# Shaping a minibinder against the flagellar protein FlgN

The surface covered by the binder was a long, mostly helical face of FlgN, a flagellar protein from Bacteriovoracales. Leucines and isoleucines ran along this face, interspersed with polar and charged side chains. The starting binder, 69 residues long, lay against it with a short first helix and a long second one.

Target sequence: MEQQKKELFYFQVTDLWKRLCEEHSTLFDQTCDEYSLLLTSDLDNLEDKIAEKQETINRINLLEDLRSSIISRVNRELNQNINHVSDLISFFQSFEATLDHRHLYNFNALLIDIIEKIQTQNKTNQLFINKALGSLKSIREEALGEKSYSTYNSKGSARSRSLSI

Starting binder: MLDLATFFEFLFKKFEKASKKGDDDDDDDERFEEALKLIEEFEKILQEAIDQAKDWIEIFKDKYLGEFR

A model of the two together, with the target as the first chain:
């Protein structure tokens, strides 16, 4: 009974980690695609990519909620005090050691690697975006200055002031 | 890693084209306002990308750095 519950939870947790790896891999690819779209100034596809990423992020958040629910059930039903992912992995380590594979351990290692890659790409994209925003601000301010100067010269460096006189 | 100068070259080209739209006897105020709107649209989309990445970074810090390391 308790061993059958532990085995059921193990497969549920392992499946969850597999799905987390899949969604984070998608987010990584989308974040790399975002960088390529930034480099080509492809506004329409960039906006579409941001929306695609948000859907992936939403699915990840649902999976994270499911993780919290499973940990709570493991603690209640198997009388455990698991508070961290490392505790969860360690709890299943003895069960996994009796298997021909270490799927949960491998998926957790993969997930950490993918998350770190996403973070690195996010920082690269943010650096690019912040410089692009600064450049756009400068271009807009220069264009507004040019427009005002042209308007003043073309319409009335003297005309408006002459009427005031 | 692509060079930031390449990105600015594309930006300048796009904004010069928008500013010079209608090189004939067109309404310069309308072309200028169209160029500003394109710049503002690009700024809005770029800000959305930063905000999305910032939200994800906060999730990462809260959920993963303390739990995995």
């Amino acid at each position: 009974m308790e061993q059958q519950k532990k085995e059921l939870f193990y497969f549920q947790v392992t499946d969850l980690w597999k799905r987390l790896c899949e969604e984070h891999s998608t987010l990584f690819d989308q974040t790399c695609d975002e960088y390529s779209l930034l480099l080509t100034s492809d506004l329409d596809n960039l906006e579409d990519k941001i929306a695609e990423k948000q859907e992936t992020i939403n699915r990840i958040n649902l999976l994270e909620d499911l993780r919290s629910s499973i940990i709570s059930r493991v603690n209640r039903e198997l009388n455990q005090n698991i508070n961290h992912v490392s505790d969860l992995i360690s709890f299943f380590q003895s069960f996994e050691a009796t298997l021909d594979h270490r799927h949960l351990y491998n998926f957790n290692a993969l997930l950490i690697d993918i998350i770190e890659k996403i973070q690195t790409q996010n920082k690269t994209n943010q650096l690019f975006i912040n410089k692009a925003l600064g450049s756009l601000k400068s271009i807009r301010e220069e264009a507004l200055g040019e427009k005002s100067y042209s308007t003043y010269n073309s319409k009335g460096s003297a005309r408006s002031r002459s009427l005031s006189i | 890693m692509l060079d930031l100068a390449t990105f600015f070259e594309f930006l300048f080209k796009k904004f010069e084209k928008a500013s010079k739209k209608g090189d004939d006897d067109d309404d310069d105020d309308e072309r200028f306002e169209e160029a500003l709107k394109l710049i503002e649209e690009f700024e809005k989309i770029l800000q959305e990308a930063i905000d999305q990445a910032k939200d994800w970074i906060e999730i990462f810090k809260d959920k993963y750095l303390g739990e995995f390391r």

Each design was made from the running best and compared with it. All structures and binding outcomes were computational estimates, with designs judged by a predicted interface score, and none was measured.

## 1. L46H

L46H, in the second helix, left the score essentially unchanged. Histidine packed against target Ile129 and Leu133 as leucine had, suggesting that this nonpolar patch could accommodate a polar ring. The starting design remained the running best.

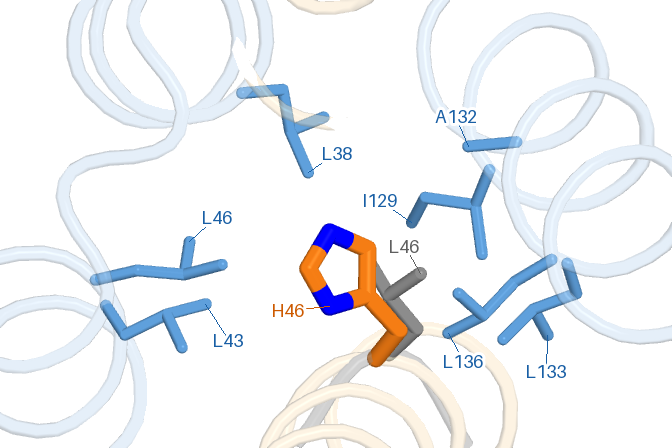
L46H near target Ile129 and Leu133, with the old side chain gray, the new one orange and target residues blue. The close-ups each come from a single predicted structure, whose polar contacts are dashed; the description keeps to bonds found in a majority of the models.

## 2. I39L, E43A, E48D and F68D

This combination was inferior by the score and was discarded. Binder Glu43 had packed against target Leu133 and Leu136 and formed a salt bridge with Arg140; alanine only grazed the leucines. Binder Asp68 lost phenylalanine's contacts with target Val85, Asn108 and Ile112. The lost packing may have outweighed the new contacts of binder Leu39 and Glu40 with target Arg140.

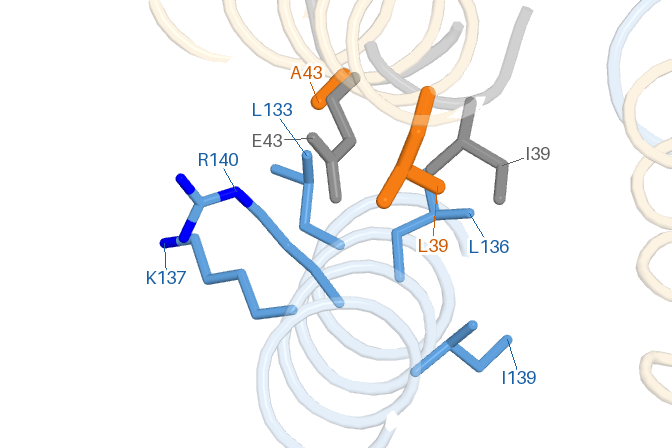
E43A and I39L near target Leu133, Leu136 and Arg140.

## 3. F7V, F32W, A53N and I57F

These four substitutions scored about level with the start and were not kept. Binder Asn53 gained hydrogen bonds to target Glu34 and Lys53, and binder Phe57 reached target Gln119. However, binder Val7 lost target Phe128 and Ala132, and Trp32 lost target Leu144, so gains and losses may have cancelled.

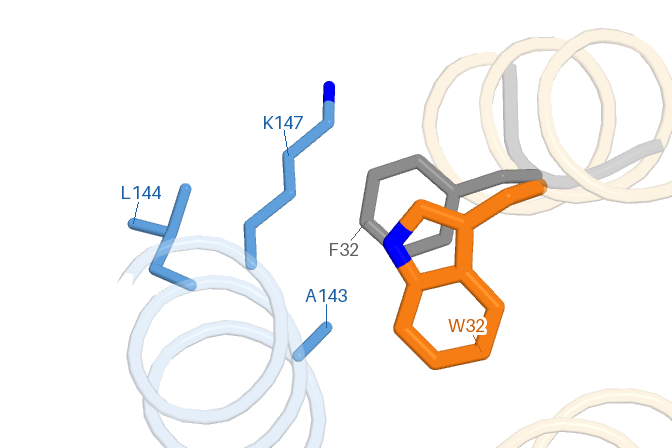
F32W beside target Ala143, Leu144 and Lys147.

## 4. F12R

F12R, in the first helix, was superior by the score and became the running best. Arginine packed against target Ile139 as phenylalanine had, so the local contact did not explain the gain. Elsewhere, binder Met1 met target Thr40 and Asp42, and binder Leu4 formed a backbone hydrogen bond with target Leu39, while binder Phe7 lost its packing. The helix may have settled differently.

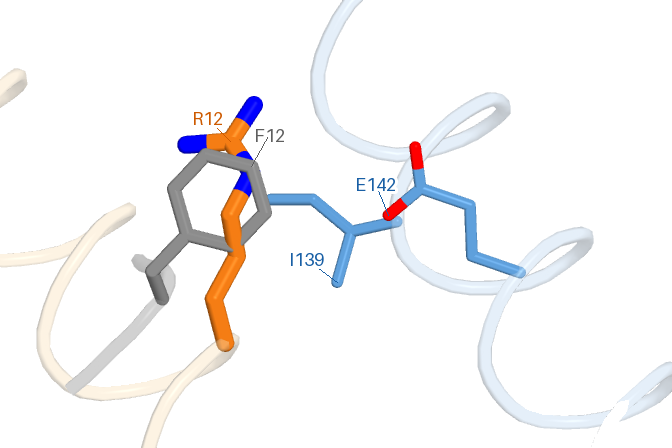
F12R near target Ile139 and Glu142, with the old binder laid onto the new pose.

## 5. E67Q

E67Q, near the end of the second helix, made no appreciable difference to the score. Glutamate had only brushed target His84, whereas glutamine packed against it and hydrogen-bonded to the backbone of target Val85. Despite these contacts, it was not retained.

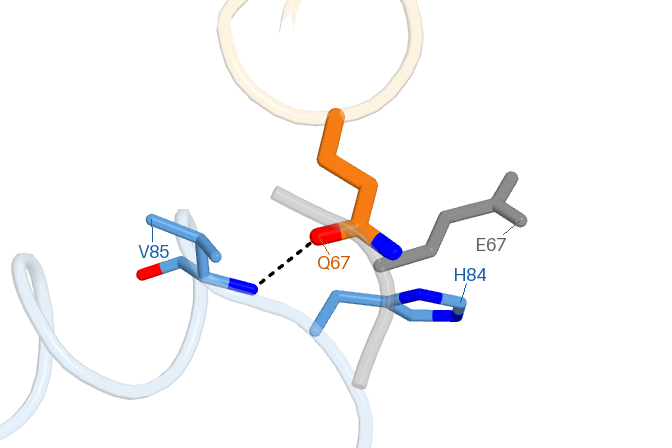
E67Q near target His84 and Val85, with the old binder laid onto the new pose.

## 6. L2R, F15N, L38I and D62R

By the score, this design was inferior, and it was dropped. Binder Arg2 lost a backbone hydrogen bond to target Ser41, and the contacts recently gained by binder Met1 and Leu4 disappeared. Binder Asn15 touched target Glu146 in place of nonpolar Ile139 and Ala143. Binder positions 38 and 62 made little or no contact in either form, making the other two substitutions likelier causes.

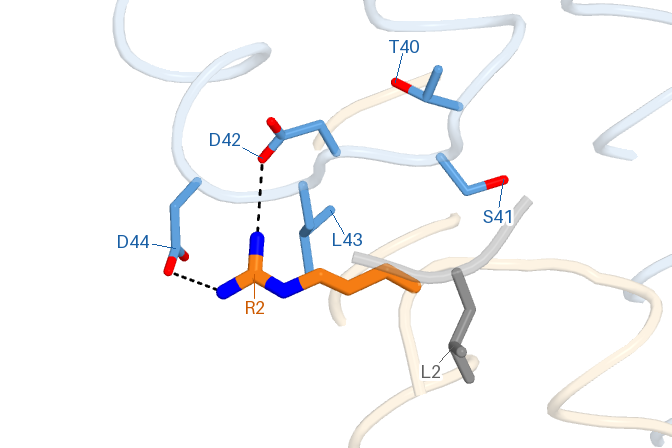
L2R near target Thr40, Ser41 and Asp42, with the old binder laid onto the new pose.

## 7. F68Y

With F68Y the score was comparable, and the running best stood. Tyrosine preserved the contact with target Val85 and added Trp17 and Ile112, but broader packing at this end of the second helix brought no evident advantage.

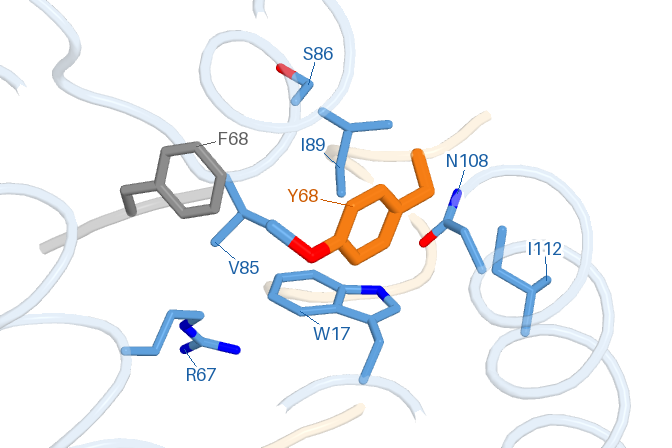
F68Y near target Trp17, Val85 and Ile112, with the old binder laid onto the new pose.

## 8. I45V, A53N and W56F

This set was neither superior nor inferior by the score and was set aside. Binder Val45 added target Leu43, and binder Asn53 hydrogen-bonded to the backbone of target Asn122. The smaller ring of binder Phe56 kept target Leu27 but lost Ile57, Ile115 and Ile118, perhaps offsetting those gains.

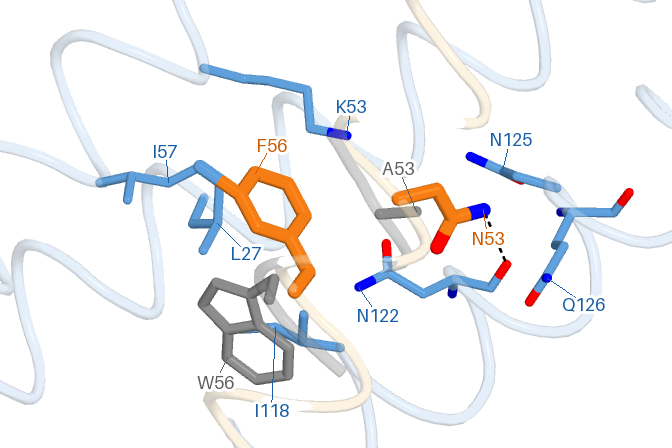
W56F and A53N near target Leu27, Ile57 and Asn122.

## 9. M1D, E48K and W56Y

The three substitutions roughly matched the running best and were not adopted. E48K turned a like-charge encounter with target Glu47 into a salt bridge, and binder Tyr56 hydrogen-bonded to target His24. Possibly counterbalancing this, binder Asp1 lost methionine's packing against target Thr40 and Asp42, and binder Leu4 lost its backbone hydrogen bond.

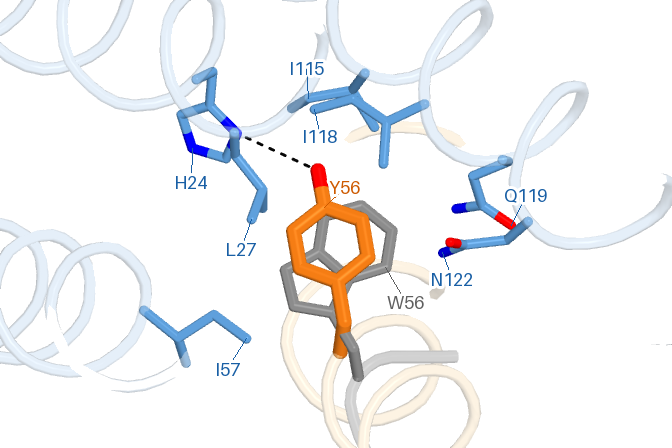
W56Y near target His24, Leu27 and Ile118.

## 10. K63S

K63S was neutral by the score and was not carried forward. Lysine, late in the second helix, had only skimmed target Glu64, and the shorter serine made no persistent contact. There was apparently little to lose.

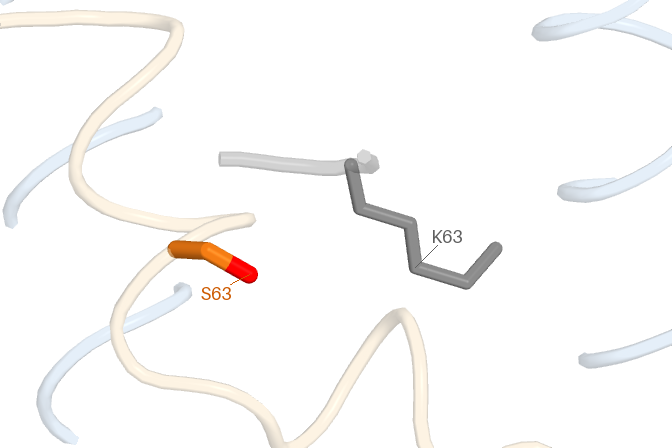
K63S, with the old binder laid onto the new pose and no target residue close enough to draw.

## 11. E48D

On its own, E48D scored much like the running best, which stayed in place. The shorter aspartate no longer crowded the like charge of target Glu47 and only grazed Ile50. That repulsion therefore seemed minor, and the setback in design 2 probably involved its other substitutions.

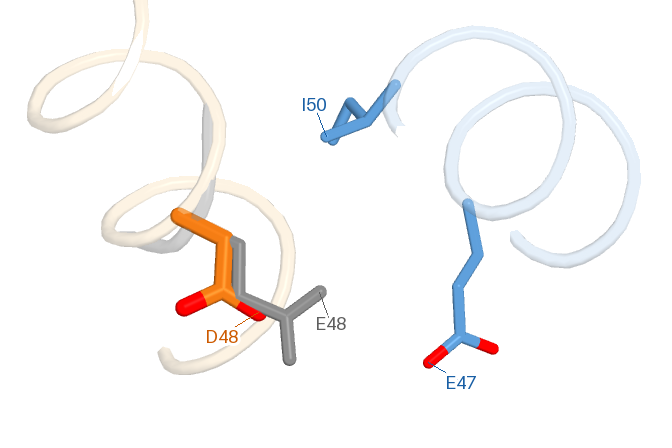
E48D beside target Glu47 and Ile50.

## 12. L4Y, L46R, E67D and R69Y

This design was far inferior by the score and was rejected. It could not be placed reliably on the target, so its contacts were unknown. Previously, binder Leu4 had packed against target Phe128, and binder Leu46 against target Ile129 and Leu133, while binder Glu67 and Arg69 scarcely participated. A bulky ring at position 4 or a buried charge at 46 could have disrupted the fit, but neither was tested alone.

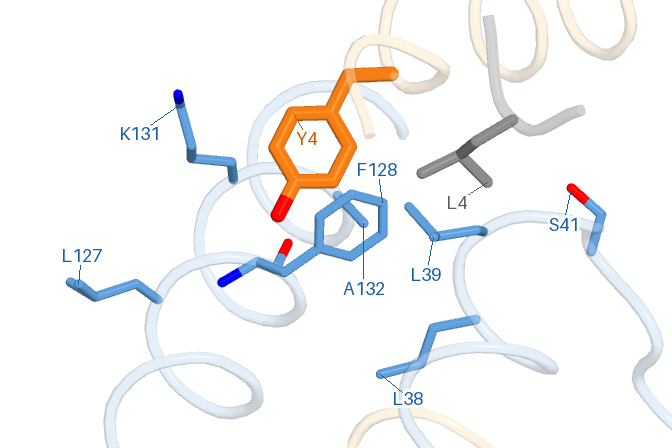
L4Y near target Leu39 and Phe128, with the variant laid onto the earlier design's pose.

## 13. L38H, I50T, W56L and R69K

The score hardly moved with these substitutions, and none was carried into the next design. Binder Thr50 exchanged packing against target Ile129 for a hydrogen bond to Gln126. Binder Leu56 retained only target Ile57 among tryptophan's partners, although binder Phe60 picked up target Ile118, perhaps compensating. Binder positions 38 and 69 stayed peripheral.

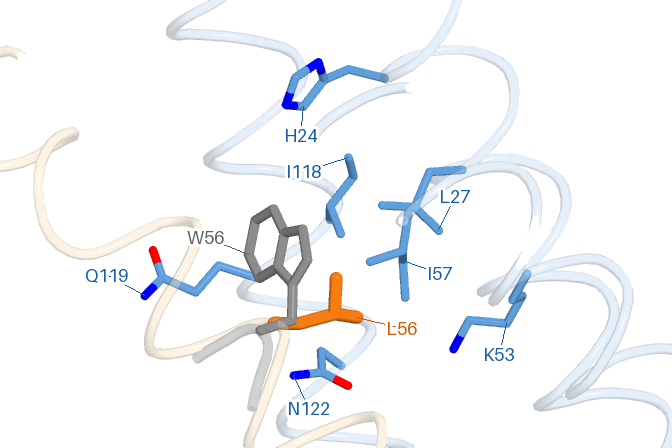
W56L near target Leu27, Ile57 and Ile118.

## 14. F42Y, I45L, I57E and E67Q

This design scored on a par with the running best and did not replace it. Binder Tyr42 preserved the aromatic packing against target Leu43 and Leu136, while binder Leu45 traded target Leu46 for Leu43. Binder positions 57 and 67 made only glancing contacts before and after, consistent with the unchanged outcome.

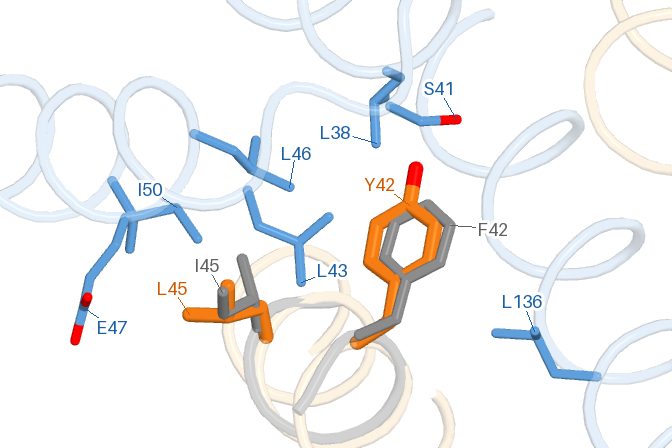
I45L and F42Y near target Leu43, Glu47 and Leu136.

## 15. L2Q, A18Q and A49H

These substitutions gave a similar score and were left behind. Binder Ala49 had touched only target Ile50; histidine added hydrogen bonds to target Glu34 and the backbone of target Leu46. Binder Gln2 lost the bond to target Ser41, and binder Gln18 stayed out of contact. Polar groups must shed water to bond at an interface, which may have limited histidine's benefit.

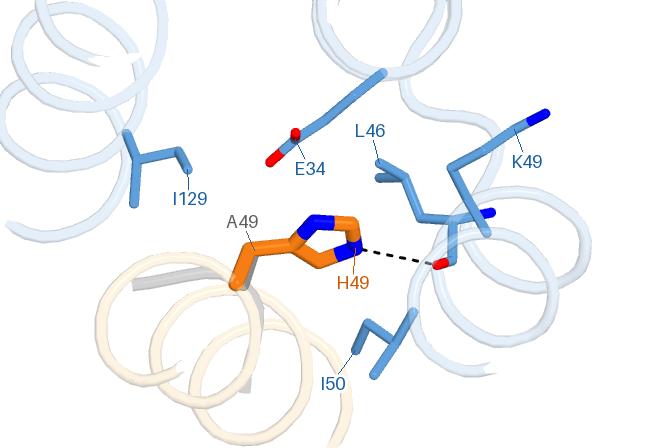
A49H near target Glu34, Leu46 and Ile50.

## 16. A5F, F15L, E16R and I57F

Together these proved superior by the score, and all four entered the running best. Two idle positions on the first helix joined the interface: Phe5 packed against target Phe128, Lys131, Ala132 and Ser135, and Arg16 formed a salt bridge with target Glu142. Binder Leu15 kept target Ala143 but lost Ile139, while binder Phe57 gained target Gln119. Added nonpolar burial and complementary charge were plausible causes, though no substitution was isolated.

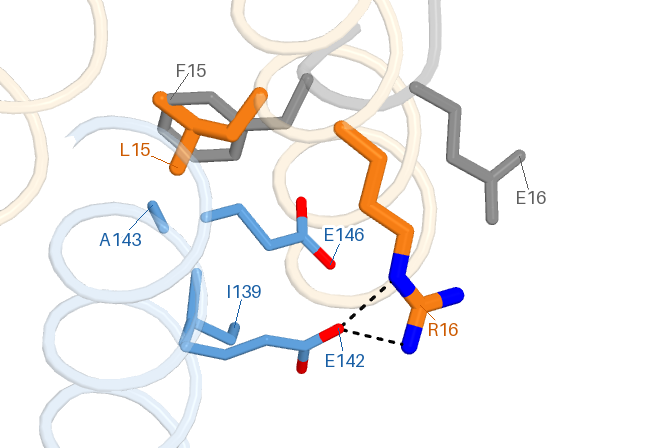
F15L and E16R near target Ile139, Glu142 and Ala143.

## 17. F8L

F8L was about equivalent by the score, so phenylalanine stayed. Leucine held target Leu136 and Ile139 while giving up Ala132 and Ser135, suggesting that a smaller hydrophobic side chain sufficed at this first-helix position.

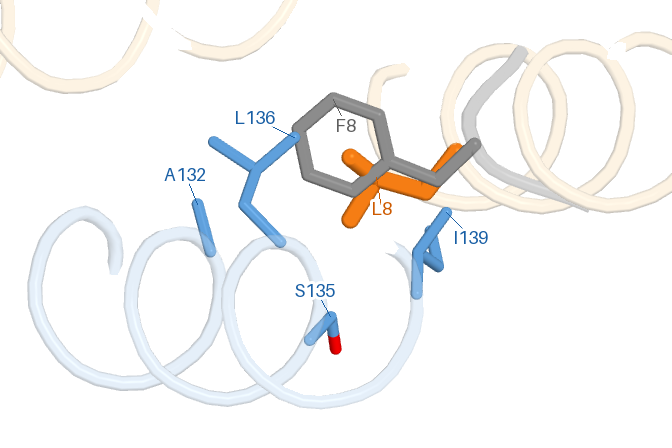
F8L near target Ala132, Ser135, Leu136 and Ile139.

## 18. K44R, I45V and W56L

The score rated this design superior, and it became the running best. Binder Lys44 had made no lasting contact, whereas arginine formed a salt bridge with target Glu47. Binder Val45 preserved isoleucine's contacts. Binder Leu56 kept target Leu27 and Ile57 and exchanged Ile115, Ile118 and Gln119 for Asn122, while binder Ala53 gained backbone hydrogen bonds to target Asn122 and Gln126.

I45V and W56L had each appeared in neutral combinations, which pointed tentatively to K44R. Their companions and backgrounds had differed, however, so the credit belonged to the group.

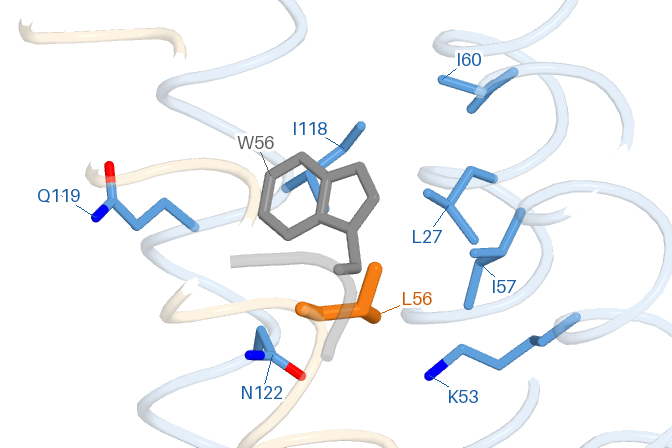
W56L near target Leu27, Ile57 and Asn122.

## 19. D26E, F32W and E67Q

These substitutions left the score about where it was and were not kept. Binder Glu26, like the aspartate before it, lay outside the interface. Binder Trp32 added target Leu144, and binder Gln67 traded packing against target Val85 for a hydrogen bond to target Arg67, with no clear net benefit.

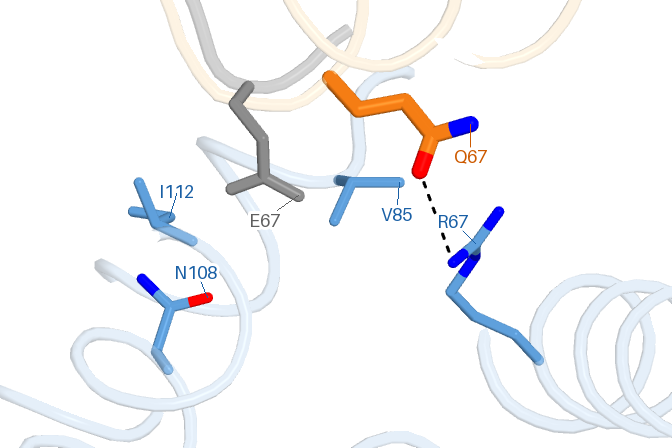
E67Q near target Arg67 and Val85.

## The final design and what the predictions favored

Design 18 was the best overall and was far superior to the start by the score. It carried A5F, F12R, F15L, E16R, K44R, I45V, W56L and I57F.

Final binder: MLDLFTFFEFLRKKLRKASKKGDDDDDDDERFEEALKLIEEFERVLQEAIDQAKDLFEIFKDKYLGEFR

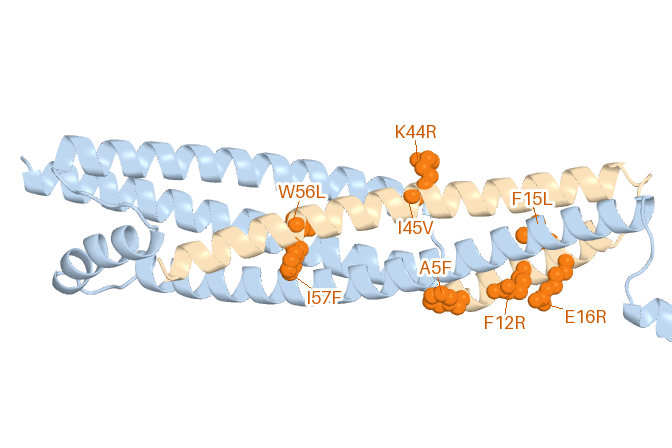
The final complex, with the target pale blue, the binder pale orange and side chains that differ from the start as orange spheres.

The predictions favored a continuous hydrophobic face. Binder Leu4, Phe5, Phe8, Leu15, Phe32, Ile39, Leu46 and Ile50 followed the target helix from Phe128 to Ala143. Binder Phe42 and Val45 covered target Leu43, while binder Leu56 and Phe60 covered target Leu27, Ile57, Ile115 and Ile118. Size appeared flexible, since leucine served at binder positions 8 and 56.

Around this face, the favored design paired opposite charges: binder Arg12 and Arg16 with target Glu142, binder Arg44 with target Glu47, binder Glu43 with target Arg140, and binder Asp29 with target Lys147. Only F12R improved predicted binding as a lone substitution, and extra contacts at binder positions 67 and 68 added little.

The changes to avoid were inferred from combinations and were therefore less certain. The predictions favored leaving the binder's N-terminal backbone contacts undisturbed, keeping position 15 nonpolar, preserving the long acidic side chain at 43, and keeping charge out of positions 46 and 68.